The starting design is a 122-residue nanobody modelled against a GreA/GreB family transcription elongation factor from Orenia marismortui.

Target sequence: MVDKVELGCKVKLKDLIIELEHDYRIVDENMQDIKKQNFSYKSPFGQAVLGARKGEIVEVKSEAGIIKYKVLDIFER

Starting nanobody: QVQLQESGGGLVQAGGSLRLSCAKSGRTDSISVIGWFRQAPGKEREFVAAIRIKGGKTNYADSVKGRFTILRDKGMNTAYLQMNSLEPEDTAVYYCAALQLLPDGISYVMFWGQGTQVTVSS

Predicted starting complex, target first:
């Protein structure tokens, strides 16, 4: 059981503008595949969500500005 | 590159129904989410409903669940908001929004319509 986002986790996040759920995975540096929603732990996304716990609000720096997400669930691999 | 035009607003008695339409035009092939927001006088714009283009998953604000339904035509550039059991608290300008996912896979550019007024009287 994991209680915070680690490398290899799948995470369910809710964006705080349209309140839709998104599933993302945190992967190793050379495994990024944006089409599969797999983000490197070194990416702005990965850096923002690593270590976050269920219920936390995280802020992700992006091309369109700051995106806020609520962490809904964290899944092992 | 995306233009949005809302229609279908108006005056309705409490308990009545309205269907809002949102027509998209321009370059729409990268739009991933269509949503509806509303803004009542003196309040911030608030989320109402959204539908994901792929898969059709919907989400609703708690205040409208069970009364409002977001729909879209497959293969067409039109989304709808069916609003039933309207109450005076639903009075607002309703905005359609289209979200274009950027290449970073997490950012959206939001395109907004000009809004359509919905007024619900007692």
């Amino acid at each position: 059981m994991v209680d915070k986002v680690e490398l290899g986790c799948k995470v369910k996040l809710k964006d705080l503008i349209i309140e839709l759920e998104h599933d993302y995975r945190i992967v190793d540096e050379n495994m990024q595949d944006i089409k599969k929603q797999n983000f490197s732990y070194k990416s702005p996304f990965g850096q923002a969500v690593l270590g976050a716990r269920k219920g936390e609000i995280v802020e992700v720096k992006s091309e369109a500005g700051i995106i806020k997400y609520k962490v809904l669930d964290i899944f092992e691999r | 590159q995306v233009q949005l035009q809302e229609s279908g607003g108006g005056l309705v008695q409490a308990g009545g129904s309205l269907r809002l339409s949102c027509a998209k035009s321009g370059r729409t092939d990268s739009i991933s989410v269509i949503g509806w927001f509303r803004q009542a006088p003196g309040k911030e714009r608030e989320f109402v409903a959204a539908i994901r283009i792929k898969g059709g998953k919907t989400n609703y604000a708690d205040s409208v669940k069970g009364r409002f339904t977001i729909l879209r035509d497959k293969g067409m550039n039109t989304a709808y908001l069916q609003m039933n059991s309207l109450e005076p608290e639903d009075t607002a300008v309703y905005y359609c929004a289209a979200l274009q996912l950027l290449p970073d896979g997490i950012s959206y550019v939001m395109f907004w319509g000009q809004g359509t007024q919905v007024t619900v009287s007692s």

Every structure and outcome here comes from computational prediction, not from measurement. Residues are numbered sequentially along each chain, without an antibody numbering scheme.

The nanobody's CDR2 and nearby framework lie along target residues I17 to E21. Its CDR3 reaches further, setting I106 against the target's Y24, F39, S62 and I67, and D104 against E63. All changes are to the nanobody, and each mutant is compared with the reference, the best design so far.

## Mutant 1: CDR2 and CDR3

What does A50S+R52L+I106F+S107N do? A50 touches target L20, R52 hydrogen-bonds to the E21 backbone, I106 fills its largely hydrophobic site, and S107 skims S62 to A64 and I67.

Prediction: The mutant ranks worse. S50 bonds to the target's I18 backbone, L52 meets L20 and H22, and F106 reaches F39, F45 and V60. However, the bond from position 52 to E21 goes, as does D104's hold on E63, which may outweigh these gains.

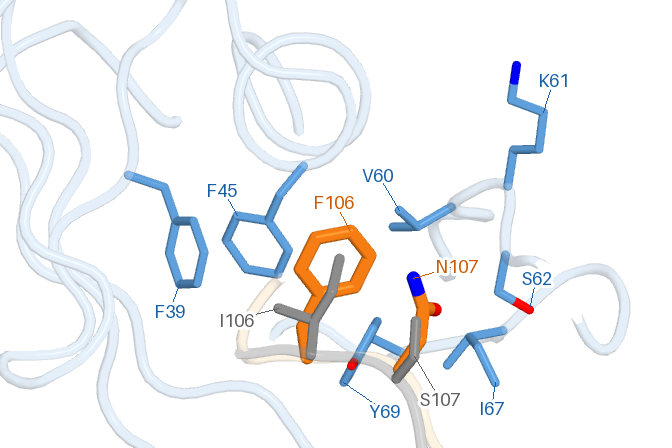
I106F and S107N near target F39, F45 and V60, with old side chains gray, new ones orange and target residues blue. The close-ups each come from a single predicted structure, whose polar contacts are dashed; the text follows the consensus of the predictions, so the two can differ.

## Mutant 2: Two tyrosines

How does A50Y+I106Y fare? It enlarges the alanine beside target L20 and the isoleucine beside Y24 and F39.

Prediction: Predicted binding is improved, and this becomes the reference. Y50 keeps the L20 contact and hydrogen-bonds to the target's E21 backbone. Y106 extends to F45 and V60 and bonds with the backbone at K61 and Y69. Tyrosine's mix of broad ring and polar tip plausibly suits both sites, though their contributions cannot be separated.

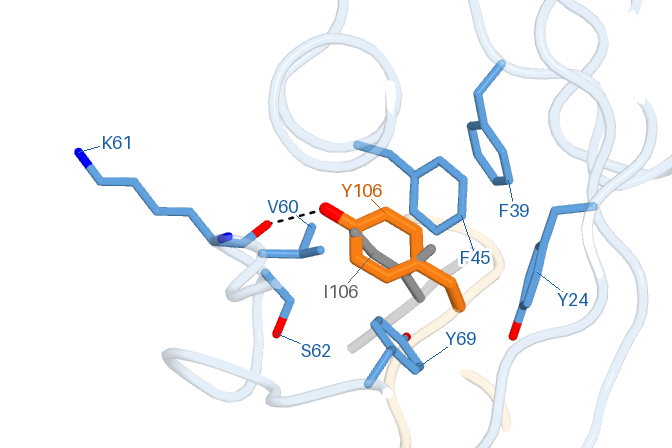
I106Y among target Y24, F39, F45, V60 and K61.

## Mutant 3: Position 50 and the loop

What about Y50A+P103D+D104G+S107Y? Y50 holds target L20 and E21, P103 leans on E63, D104 bonds to E63's backbone, and S107 makes only glancing contact.

Prediction: It ranks far worse, with no reliable placement on the target. Removing the side chains of both Y50 and D104 may weaken separate anchors at once.

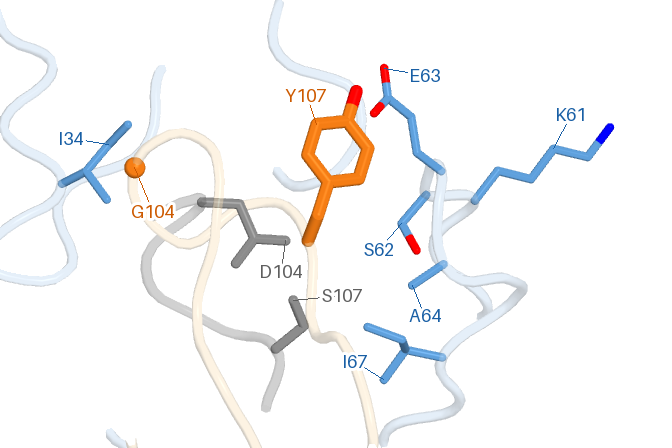
D104G and S107Y near target S62, E63 and A64.

## Mutant 4: Hydrophobic residues in CDR3

Where does D104V+G105V+Y106L+Y108M rank? D104 bonds to target E63, G105's backbone to Q37, Y106 lies against F39 and F45, and Y108 covers I18 and L20.

Prediction: It is far inferior by the score, and its position is uncertain. Valine lacks aspartate's hydrogen-bonding group and glycine's backbone freedom, so the loop may lose its shape.

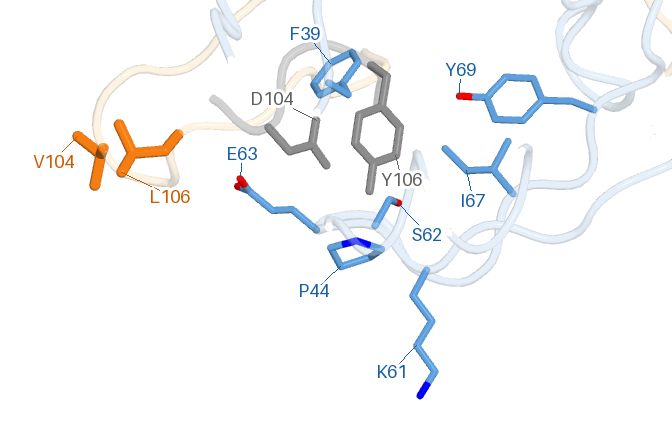
Y106L and D104V overlaid on the reference pose, near target F39 and E63.

## Mutant 5: Two aspartates

What follows from S107D+Y108D? S107 brushes the target loop around E63, while Y108 rests on I18 and L20.

Prediction: The pair is predicted to be very harmful, leaving no dependable model of the complex. Negative charge probably suits neither those hydrophobic side chains nor the acidic E63.

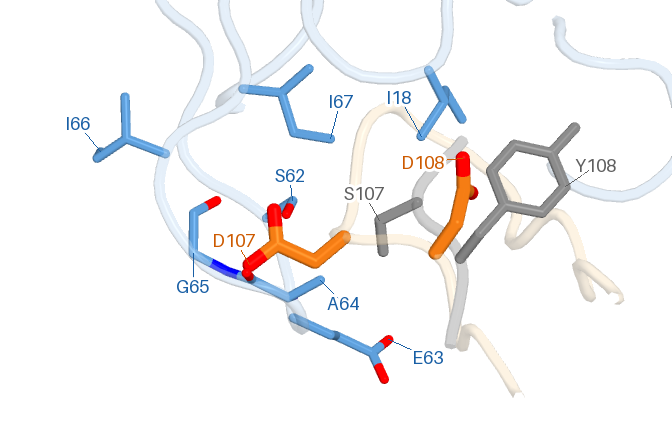
Y108D and S107D overlaid on the reference pose, near target I18 and E63.

## Mutant 6: Serines, threonine and methionine

How does R52S+D104T+Y106S+S107M compare? R52 contacts target L20 and E21, D104 holds E63, Y106 occupies the F39 site, and S107 grazes I67.

Prediction: It is predicted to bind far worse and finds no convincing pose. Serine at 106 likely leaves a hydrophobic site underfilled, although the other changes may matter too.

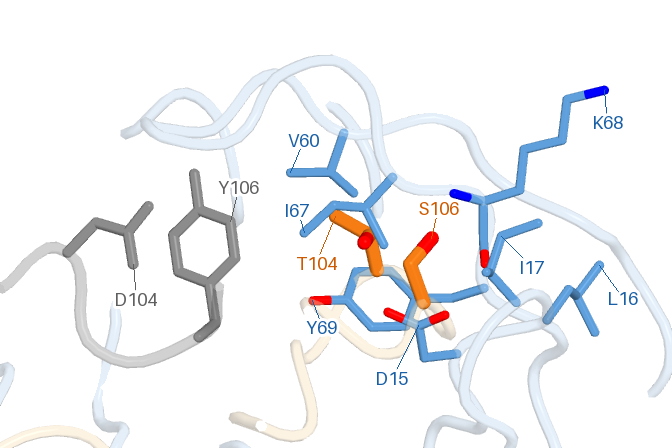
Y106S and D104T overlaid on the reference pose, near target V60, I67 and Y69.

## Mutant 7: Positions 50 and 107

What is the effect of Y50D+S107A? Y50 lies on target L20 and bonds to E21's backbone, whereas S107 hardly engages.

Prediction: Predicted binding is sharply reduced, with no settled pose. Aspartate is the likelier cause, since it replaces a ring with negative charge near the target's E19 and E21.

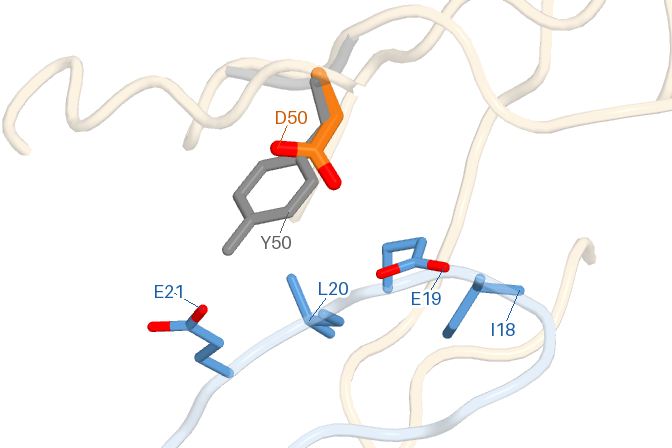
Y50D overlaid on the reference pose, beside target I18 to E21.

## Mutant 8: Rearranging the rings

What happens with R52F+L102S+Y106L+Y108W? R52 contacts target L20 and E21, L102 touches E63 and A64, Y106 spans the F39 site, and Y108 covers I18 and L20.

Prediction: The mutant is far superior by the score and becomes the reference. F52 lies against target L20 and H22, W108 covers I18 and L20, and Y50 now also engages I18. L106 keeps F39, F45 and S62, while S102 only skims E63. Closer aromatic packing around L20 may explain the gain, though no change is tested alone. Y106L also appeared in mutant 4, so its surroundings evidently matter.

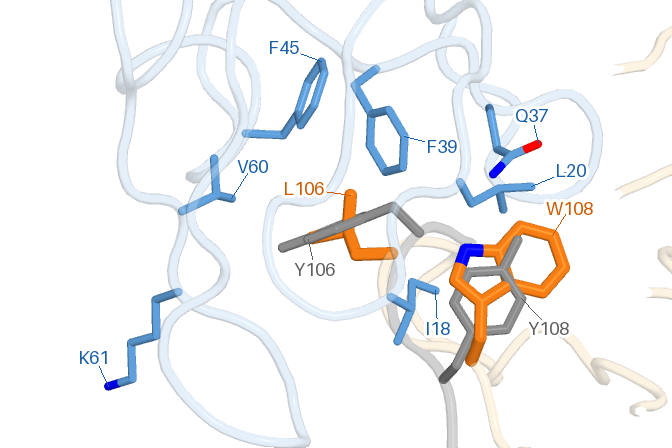
Y106L and Y108W with target I18, L20, F39 and F45.

## Mutant 9: Side chains and backbone

How does F52N+L99P+D104T+G105R fare? F52 rests on target L20 and H22, L99 grazes I18 and L20, D104 bonds to E63, and G105 to Q37.

Prediction: It ranks far worse and cannot be placed with confidence. Asparagine gives up the ring, while adding proline and removing glycine may distort CDR3.

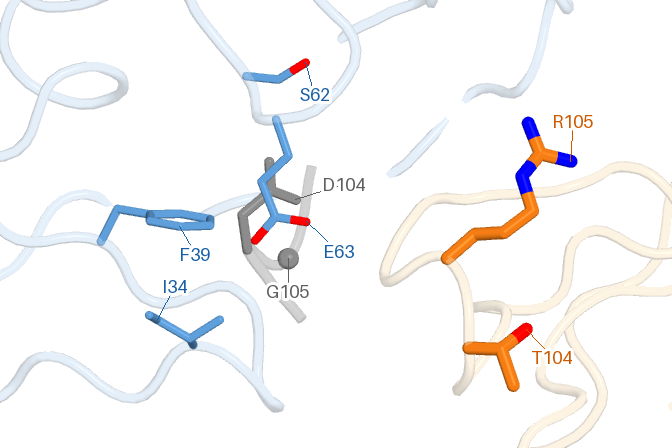
D104T and G105R overlaid on the reference pose, near target I34 and E63.

## Mutant 10: Mostly CDR2

What does Y50D+F52W+N59G+S102D do? Y50 and F52 cover target I18 to L20 and H22, N59 bonds to the E19 and E21 backbone, and S102 brushes E63.

Prediction: It is predicted to bind much worse, without a trustworthy pose. Glycine cannot make N59's side-chain bonds, and both aspartates would probably sit near target glutamates.

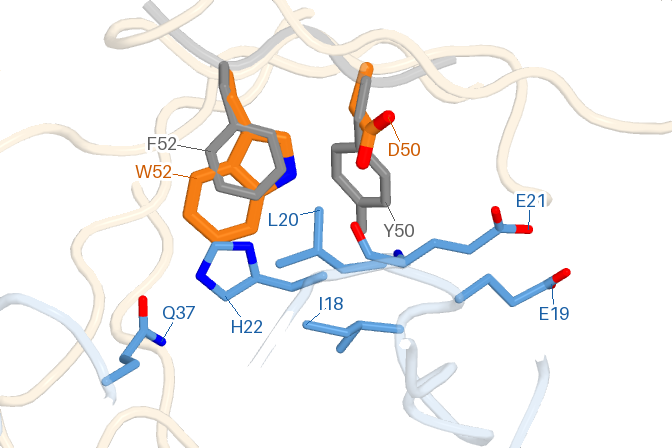
Y50D and F52W overlaid on the reference pose, along target I18 to H22.

## Mutant 11: Two serines

Where does S102D+S107Y rank? Both serines are peripheral, S102 near target E63 and S107 near S62, A64 and I67.

Prediction: It is far inferior by the score, and no clear pose emerges. Lost contacts hardly explain this, but charge repulsion at 102 or crowding at 107 might.

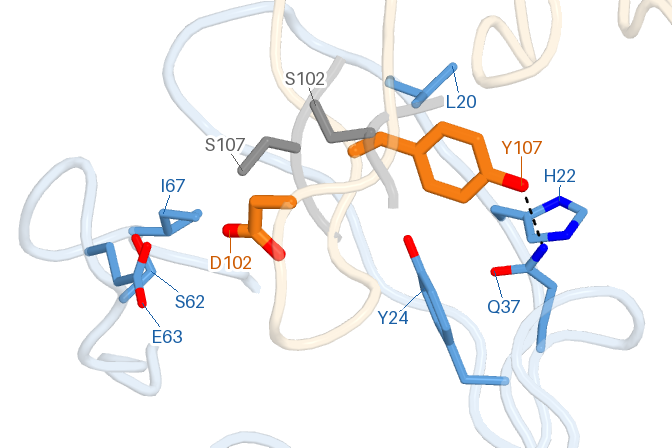
S107Y and S102D near target S62, E63 and I67.

## Mutant 12: Positions 59 and 110

What about N59S+M110L? N59 bonds to the target backbone at E19 and E21, and M110 touches I18.

Prediction: Predicted binding is reduced. L110 keeps the I18 contact, but S59 only grazes E21, and Y50 slips off E19. Serine seems too short to reach the backbone.

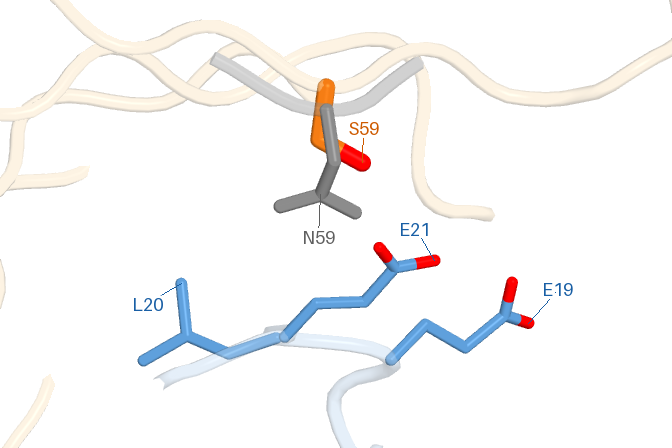
N59S beside target E19, L20 and E21.

## Mutant 13: Positions 59 and 107

How does N59S+S107A compare? It pairs the same change at the backbone-bonding N59 with one at S107, which skims target I67.

Prediction: This ranks far worse. A107 does settle against I67, but S59 makes no lasting contact, and nanobody F47 and Y50 both leave target E19. N59 may help hold its neighbours in place.

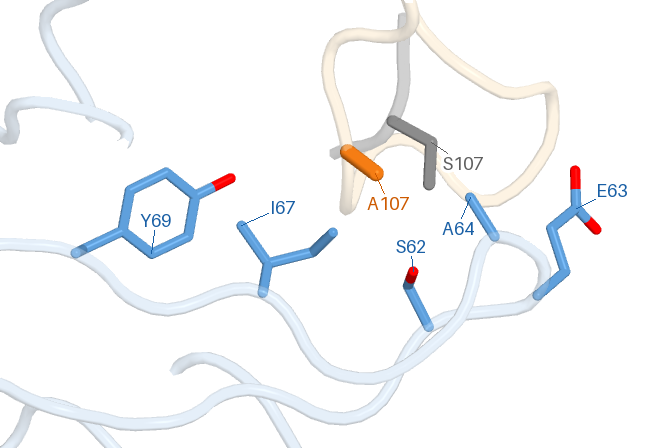
S107A near target S62, A64 and I67.

## Mutant 14: Moving a proline

What follows from P103D+L106P? P103 lightly touches target I34 and E63, and L106 sits against F39, F45 and S62.

Prediction: The pair is predicted to be strongly harmful. P106 still meets F39 and F45 and D103 grazes I34, yet Y50 loses its packing against I18 and E19. Relocating a rigid proline may shift how the whole nanobody sits.

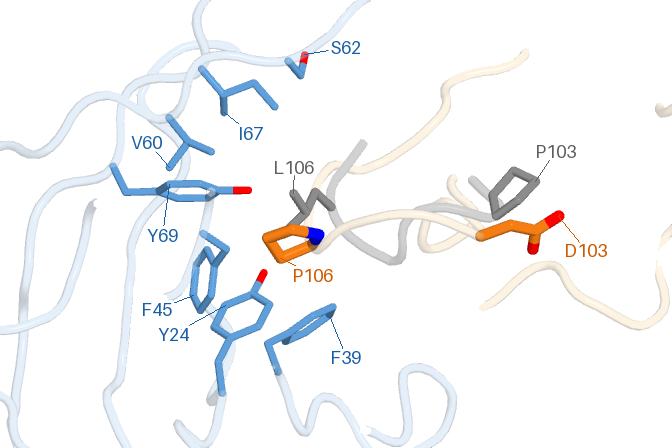
L106P and P103D near target Y24, F39 and F45.

## Mutant 15: Polar residues in CDR3

What is the effect of S102N+P103S+D104E+L106T? S102 and P103 brush target E63, D104 bonds to it, and L106 contacts F39 and F45.

Prediction: Predicted binding is greatly reduced. N102 and T106 hydrogen-bond to target S62, and E104 still reaches E63. But T106 leaves both phenylalanines and G105 loses Q37, suggesting that the new polar bonds are a poor exchange.

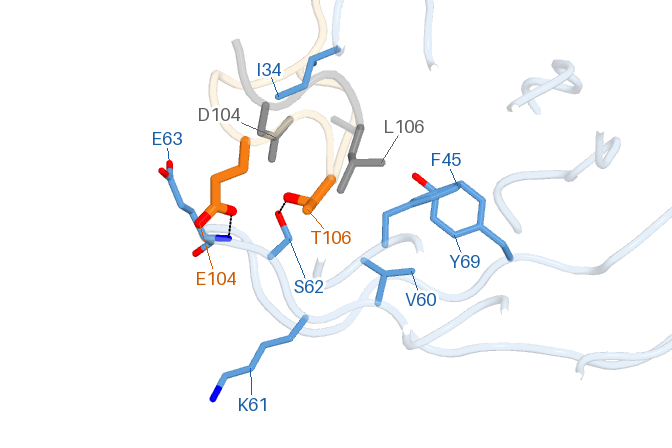
L106T and D104E near target F45, S62 and E63.

## Mutant 16: A charge reversal

What happens with D104R+W108V? D104 bonds to target E63's backbone despite their like charges, and W108 covers I18 and L20.

Prediction: The mutant ranks far worse, with its placement unresolved. Arginine might attract E63, but it probably cannot reproduce aspartate's bonding geometry, and valine offers much less surface than tryptophan.

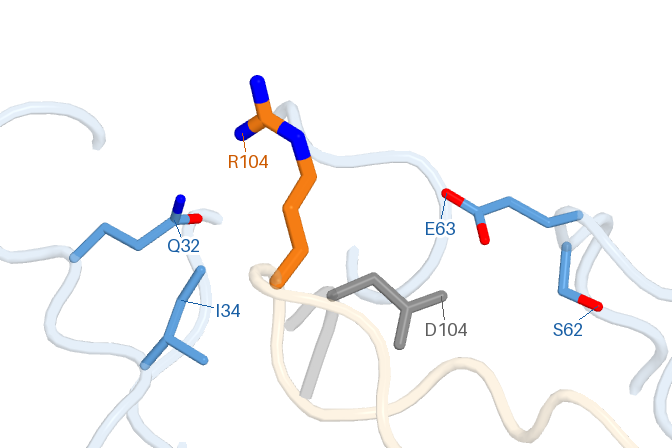
D104R near target I34, S62 and E63.

## Mutant 17: Positions 52 and 103

How does F52R+P103D fare? F52 lies on target L20 and H22, while P103 skims I34 and E63.

Prediction: It is predicted to bind far worse. R52 hydrogen-bonds to H22 and the E21 backbone but leaves L20, and Y50 loses I18 and E19. The F52 ring may support Y50's packing, although P103D could share the blame, as it accompanied a similar loss in mutant 14.

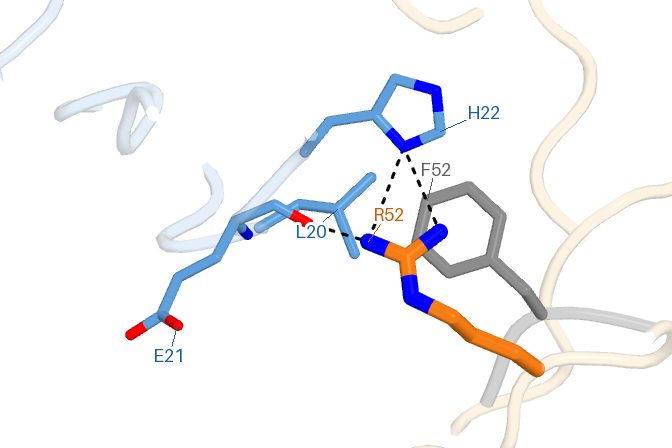
F52R beside target L20, E21 and H22.

## Mutant 18: Resizing the CDR2 pair

What does Y50T+F52W do? Y50 spans target I18 to L20, and F52 bridges L20 and H22.

Prediction: It is much inferior by the score. T50 scarcely reaches the target, W52 keeps only H22, and nanobody V33 loses L20. Framework E44 also nears the like-charged target E19. The larger ring at 52 apparently cannot make up for the one removed at 50.

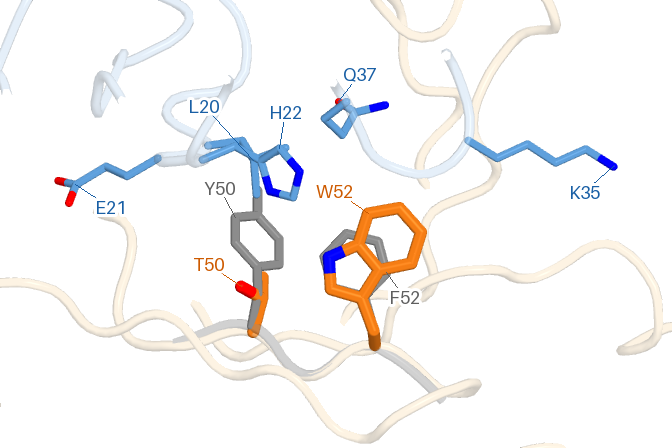
F52W and Y50T near target L20 and H22, with the old binder overlaid on the new pose.

## Mutant 19: Small polar residues in CDR2

Where does Y50D+F52S rank? Both rings press on target L20, and Y50 also bonds to I18's backbone.

Prediction: It ranks far worse, with no credible pose. Stripping hydrophobic cover from L20 and adding negative charge near E19 and E21 are the likely reasons.

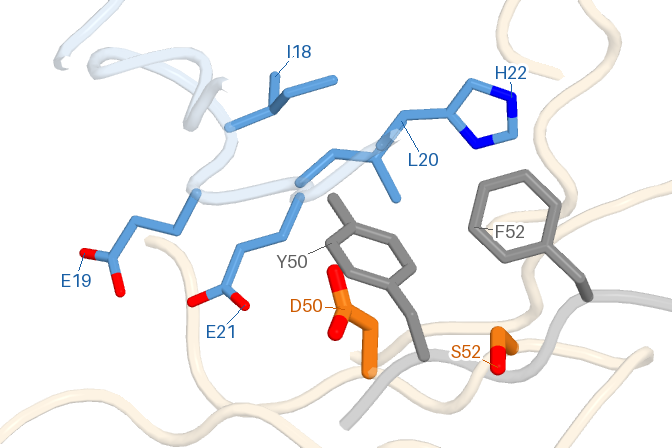
Y50D and F52S beside target I18 to H22.

## What this target wants

The best design overall is mutant 8, which carries A50Y+R52F+L102S+I106L+Y108W relative to the start. It ranks far better than the starting design, and its interface is predicted with confidence.

Final sequence: QVQLQESGGGLVQAGGSLRLSCAKSGRTDSISVIGWFRQAPGKEREFVAYIFIKGGKTNYADSVKGRFTILRDKGMNTAYLQMNSLEPEDTAVYYCAALQLSPDGLSWVMFWGQGTQVTVSS

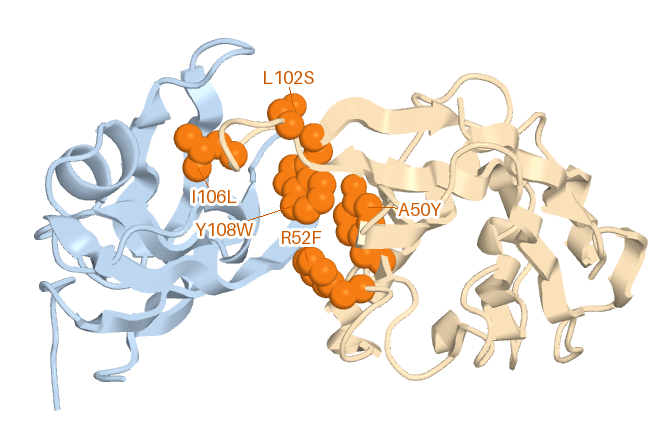
The final complex, with the target pale blue, the nanobody pale orange and side chains that differ from the start as orange spheres.

The predictions favor aromatic cover over the target's I18, L20 and H22, supplied by nanobody Y50, F52 and W108, with N59 hydrogen-bonding to the adjacent backbone. At the target's F39 and F45 they favor a sizeable hydrophobic side chain at 106, leucine in the best design. They also favor keeping D104 for the E63 backbone and G105 for Q37, along with P103 and small serines at 102 and 107.

They disfavor new negative charge near the target's E19, E21 and E63, small or polar replacements for the aromatic residues, and trading hydrophobic contact for extra hydrogen bonds. Because every mutant combines changes, these preferences are inferred from patterns and are not established for any single residue.